# Reading a minibinder's interface with a hydrolase, side chain by side chain

The starting design is a 94-residue minibinder that rests its second and third helices against a mostly helical patch of its target, a hydrolase protein. Structures and effects here are computed rather than measured, with each outcome drawn from a comparison of predicted interfaces.

Target sequence: MMVNNKNQGTNGGEAYKQKCNAYWESVRFQVELAYLTEGSYSAAARELNRKRVPTMHGANWHPQTVSDAISHYAELDKFNGDY

Starting design: MTLLERLAEFMFENRGRLAWPRESREELEEFLEKLHDILKNEFGMGQSAIFRLQKKIKKILKEVFEEFKDEAGEASARDKIAGRVIERLRRLLQ

Binder helix 2 lies along the target's Phe29, Leu33 and Thr37, with salt bridges at one end. Helix 3 gathers several side chains around the target's Leu36 and reaches across to its Arg28, Asp77 and Tyr83. Each mutant is built from the best design so far and compared with it.

## 1. What does Q47W do in helix 3?

Q47W is predicted to weaken binding sharply. The binder's Gln47 lies against target Arg28, and with tryptophan there the binder has no reliable placement. The large ring may not fit a site that suits a slim polar side chain, so glutamine stays.

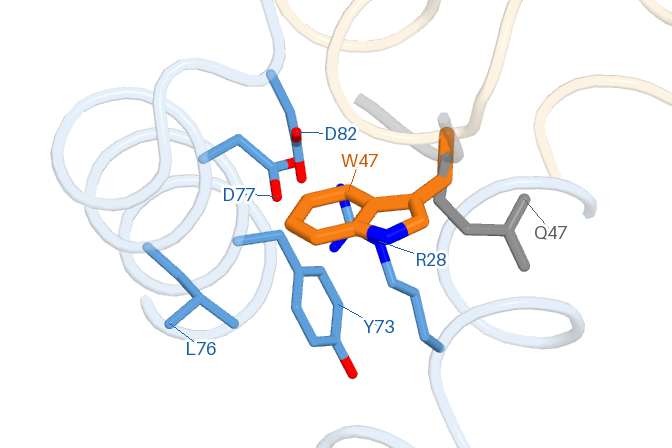
Q47W laid onto the earlier design's pose, with the old side chain gray, the new one orange, and target residues including Arg28 and Asp77 blue. These views use one predicted model apiece and draw its polar contacts as dashes; some don't hold up in repeat predictions, and the text doesn't count them.

## 2. How does helix 2 take R25V + L28E?

Computed binding drops steeply, and the pair is set aside. Binder Arg25 forms salt bridges with target Glu38 and Glu47, while binder Leu28 touches target Thr37. The mutant cannot be placed with confidence. Removing a positive charge and adding a negative one near two glutamates is a plausible cause, though neither mutation is tested alone.

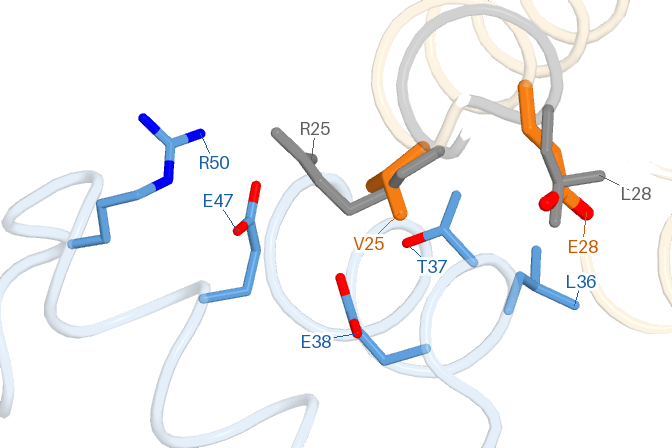
R25V + L28E beside target Thr37, Glu38 and Glu47.

## 3. What happens with G46S, in the loop before helix 3?

Predicted binding is stronger, making this the best design so far. Glycine has no lasting contact here, whereas serine hydrogen-bonds to target Asp82. Two binder neighbors join in: Ser48 bonds to that aspartate's backbone, and Arg52 forms a salt bridge with it. One small hydroxyl seems to help organize this edge of the interface.

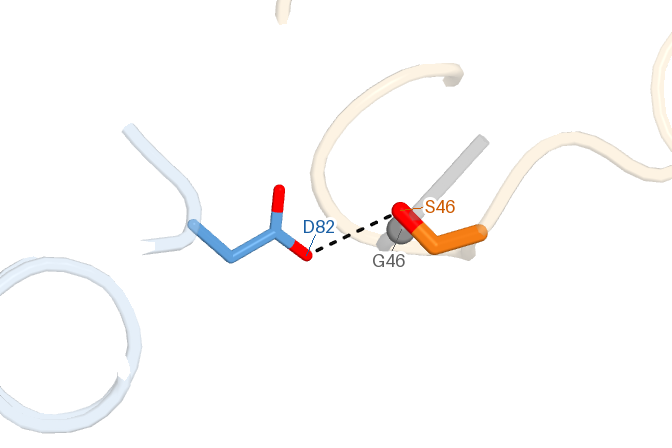
G46S next to target Asp82.

## 4. What comes of L32S + F51L?

The calculation strongly disfavors the pair. Binder Leu32 nestles against target Leu33, Leu36 and Thr37, and binder Phe51 against target Glu32, Tyr35 and Leu36. With both made smaller, no convincing complex emerges. Together they probably strip too much nonpolar surface from the center, so both originals remain.

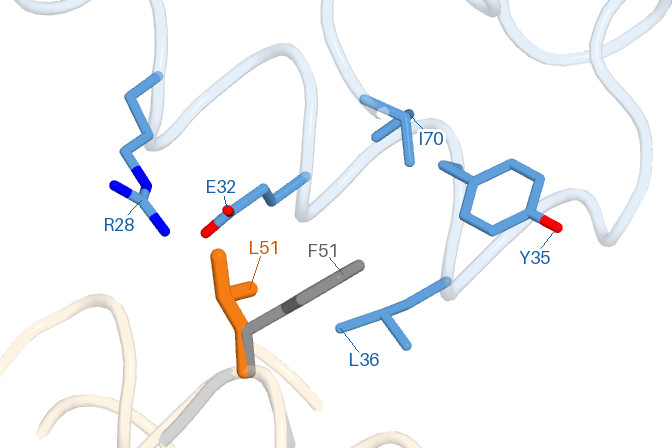
F51L laid onto the earlier pose, near target Glu32, Tyr35 and Leu36.

## 5. How does E29H + S46Y fare?

Predicted binding is much weaker, and neither mutation is kept. In helix 2, His29 trades the glutamate's salt bridge to target Lys51 for a hydrogen bond, and touches target Thr37 as well as Leu33. In the loop, Tyr46 loses the serine's bond to target Asp82.

Binder Arg52 now leans on that aspartate, but binder Ser48 loses its bonds to target Asp77 and Asp82, and binder Leu32 leaves target Thr37. The losses appear to outweigh the gains.

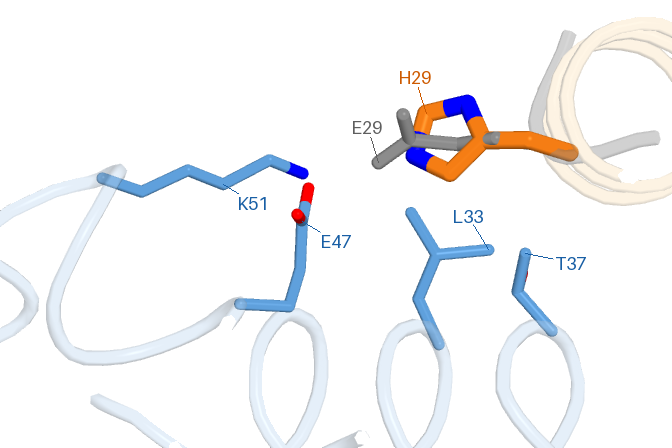
E29H among target Leu33, Thr37, Glu47 and Lys51.

## 6. What is the effect of H36M in helix 2?

H36M sends computed binding far down. The binder's His36 rests on target Phe29, and the methionine mutant finds no dependable binding position. A flat ring may meet that aromatic side chain in a way a flexible chain cannot. Histidine stays.

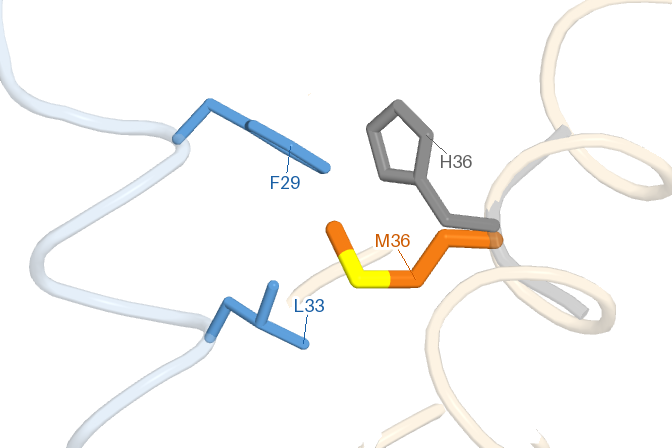
H36M laid onto the earlier pose, with target Phe29 and Leu33.

## 7. Where does K58Y lead?

K58Y is predicted to weaken binding greatly and is dropped. Lys58, on binder helix 3, lies against target Leu36 and hydrogen-bonds to its backbone. With tyrosine, the arrangement of the complex becomes uncertain. A flexible chain tipped with an amine can presumably reach a backbone carbonyl more easily than a rigid ring can.

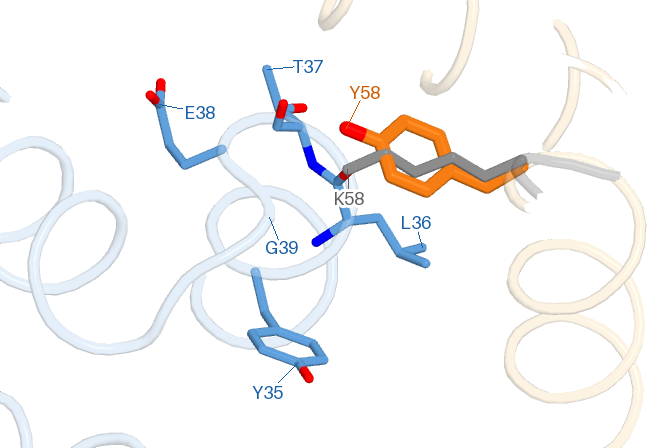
K58Y laid onto the earlier pose, alongside target Tyr35 through Gly39.

## 8. What about L28R + K55M?

Computed binding goes up, and both mutations are carried forward. On binder helix 2, leucine's simple contact with target Thr37 becomes a hydrogen bond from arginine to that residue's backbone, and nearby Arg25 settles against target Glu47.

On helix 3, Met55 touches target Tyr35 as well as Leu36, where lysine reaches only the leucine. An uncharged chain should suit that greasy surface, but either mutation could account for the gain.

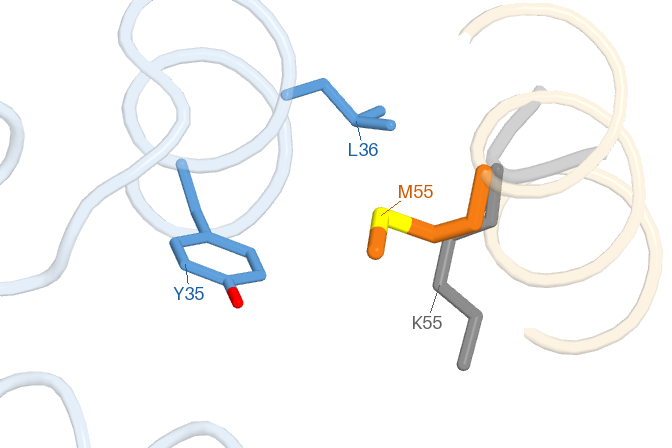
K55M beside target Tyr35 and Leu36.

## 9. How does the interface respond to F51H?

Predicted binding is far weaker. The binder's Phe51 covers target Glu32, Tyr35 and Leu36, while the histidine mutant yields no trustworthy complex. Histidine keeps a ring but is smaller and more polar, which suggests that a ring alone is not enough. Phenylalanine remains.

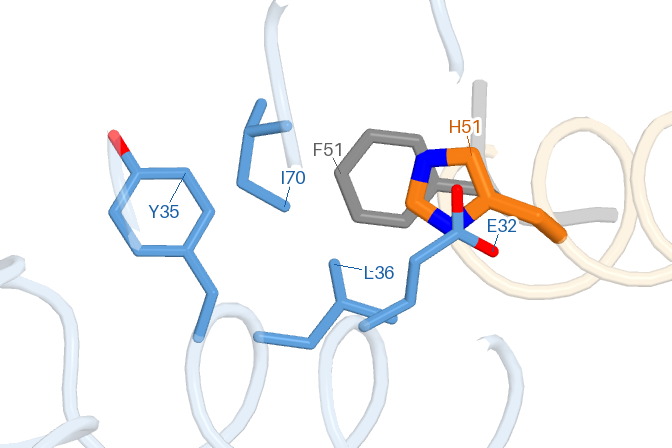
F51H with target Glu32, Tyr35, Leu36 and Ile70.

## 10. What does Q47L change?

Q47L is heavily disfavored by the calculation and is not kept. In the best design so far, Gln47 both touches target Arg28 and hydrogen-bonds to target Glu32. Leucine preserves the first contact but cannot make the second, and a new salt bridge from binder Arg52 to target Asp77 does not compensate. As with tryptophan, the missing amide may be what matters.

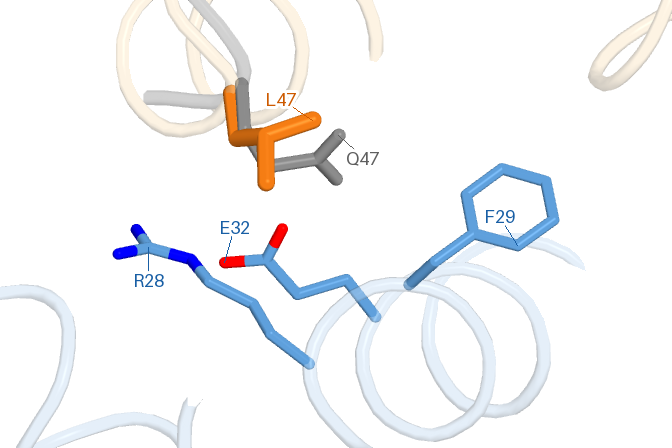
Q47L near target Arg28, Phe29 and Glu32.

## 11. How does M55L compare?

Computed binding is essentially unchanged, so the binder keeps Met55. Leucine meets the same target residues, Tyr35 and Leu36. Either of these similarly sized hydrophobic side chains seems able to cover the patch.

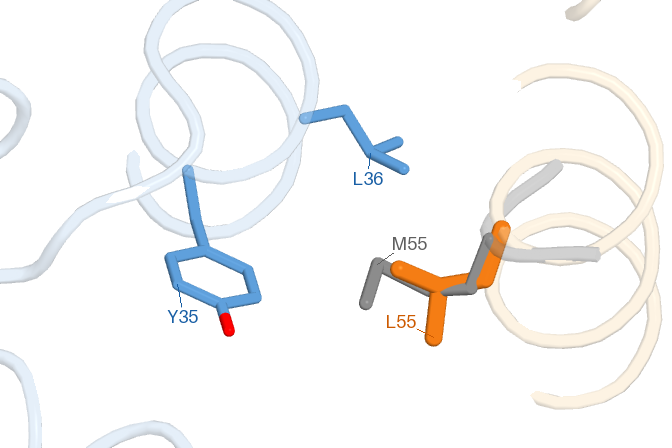
M55L against target Tyr35 and Leu36.

## 12. What follows from R28K + K58F?

The pair is predicted to weaken binding severely and is discarded. The binder's Arg28 and Lys58 hydrogen-bond to the target backbone at Thr37 and Leu36, respectively, and the mutant has no clear docking position. Lysine has less reach than arginine, and phenylalanine's side chain cannot donate such a bond. The result echoes K58Y, though the two effects cannot be separated here.

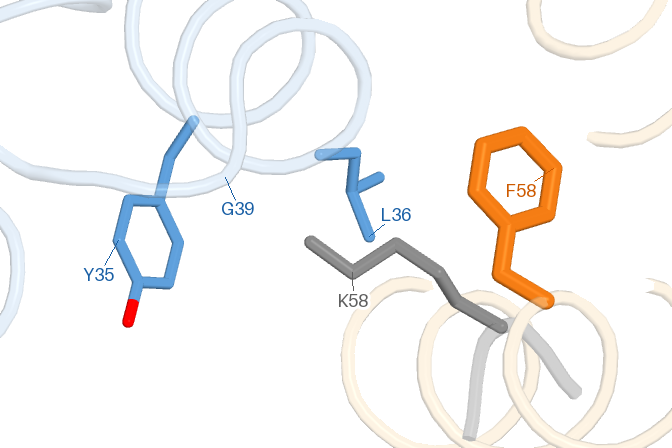
K58F near target Tyr35, Leu36 and Gly39.

## 13. What happens with M55A?

Computed binding falls a long way, and methionine stays. Alanine loses target Tyr35 and only grazes target Leu36, while binder Ser48 loses its bond to the backbone of target Asp82. Read alongside M55L, this suggests that position 55 needs enough nonpolar bulk to span the tyrosine and the leucine.

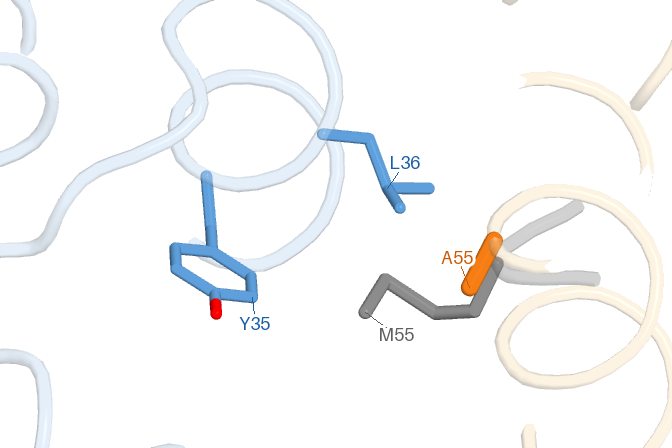
M55A with target Tyr35 and Leu36.

## 14. How does A49D + I86L turn out?

Predicted binding is weaker, so both mutations are left behind. Ala49 in binder helix 3 just brushes target Asp82, and its replacement makes no lasting contact. Position 86, in helix 4, has no regular target partner before or after. Binder Ser46 and Ser48 both lose their bonds to target Asp82, perhaps because the added negative charge repels it.

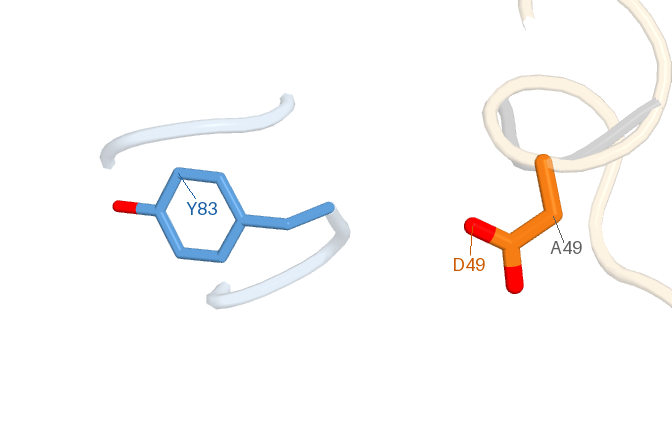
A49D shown with target Tyr83.

## 15. What does L32F + Q47N do?

This pair is disfavored by the calculation and is not adopted. Binder Phe32 keeps target Leu36 but gives up the leucine's contacts with target Leu33 and Thr37. Binder Asn47, a carbon shorter than glutamine, leaves target Arg28 and scarcely reaches target Glu32.

Binder Phe51 also slips off target Tyr35, although binder Lys58 gains a bond to that tyrosine's backbone. Shape and length seem to count even when the chemistry is similar.

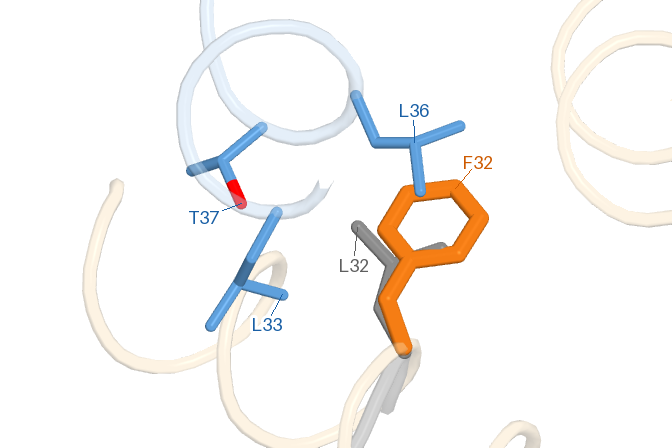
L32F beside target Leu33, Leu36 and Thr37.

## 16. What is the effect of S48G in helix 3?

S48G is predicted to strengthen binding and joins the best design so far. Serine hydrogen-bonds to target Asp77 and the backbone of target Asp82, whereas glycine only skims those residues and target Arg28.

The gains lie elsewhere: binder Phe51 reaches target Ile70, and binder Arg52 adds a salt bridge to target Asp77. Removing the side chain may let the helix settle into a fit worth more than the lost bonds.

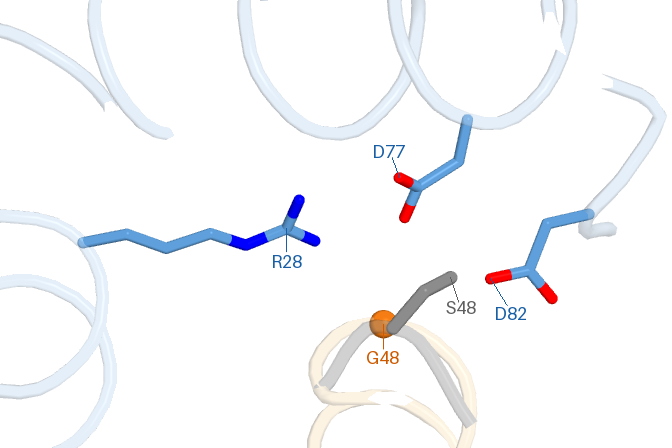
S48G among target Arg28, Asp77 and Asp82.

## 17. How does F51N fare?

Computed binding plunges, and phenylalanine is retained. Binder Phe51 now contacts target Glu32, Tyr35, Leu36 and Ile70, and with asparagine the binder cannot be positioned reliably. Like the histidine and leucine mutants, this points to a need for a large hydrophobic ring.

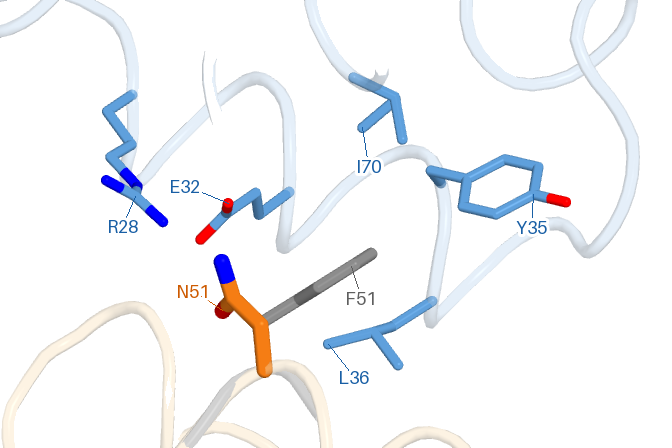
F51N laid onto the earlier pose, near target Glu32, Tyr35, Leu36 and Ile70.

## What this target wants from a binder

The best design overall carries L28R + G46S + S48G + K55M. Its interface is modelled with confidence, and its predicted binding is far stronger than that of the start.

Final design: MTLLERLAEFMFENRGRLAWPRESREEREEFLEKLHDILKNEFGMSQGAIFRLQMKIKKILKEVFEEFKDEAGEASARDKIAGRVIERLRRLLQ

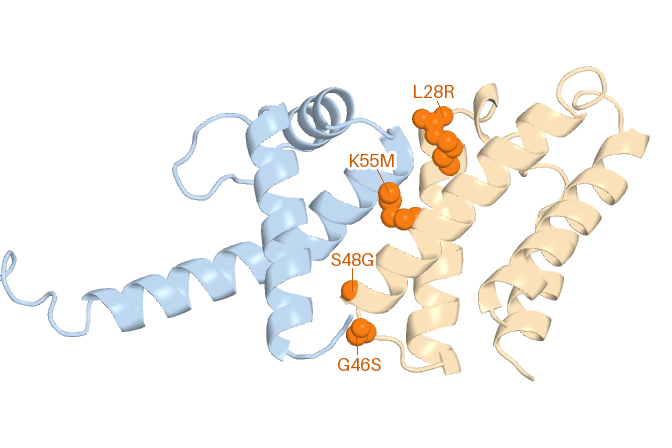
The whole final complex, with the target pale blue, the binder pale orange, and side chains that differ from the start as orange spheres.

The predictions favor a hydrophobic center built around the target's Leu33, Tyr35 and Leu36. On the binder, that means leucine at 32, phenylalanine at 51, and methionine or leucine at 55, with His36 set against target Phe29 nearby.

Around that center, they favor polar side chains of suitable reach. Binder Gln47 bonds to target Glu32, and binder Arg28 and Lys58 to the target backbone. Binder Arg25 and Glu29 pair with target Glu47 and Lys51, respectively. At the target's acidic Asp77 and Asp82, the preferred binder combination is Ser46, Gly48 and Arg52. The evidence is less direct for positions 25, 28, 29 and 32, which change only in pairs, and for Arg52, which is never mutated.

The calculations argue against shrinking the central hydrophobic side chains or making them polar, replacing Gln47 or His36, and putting an aromatic ring at 58. More tentatively, they also disfavor a bulky residue at 46 and new negative charges near the target's acidic residues.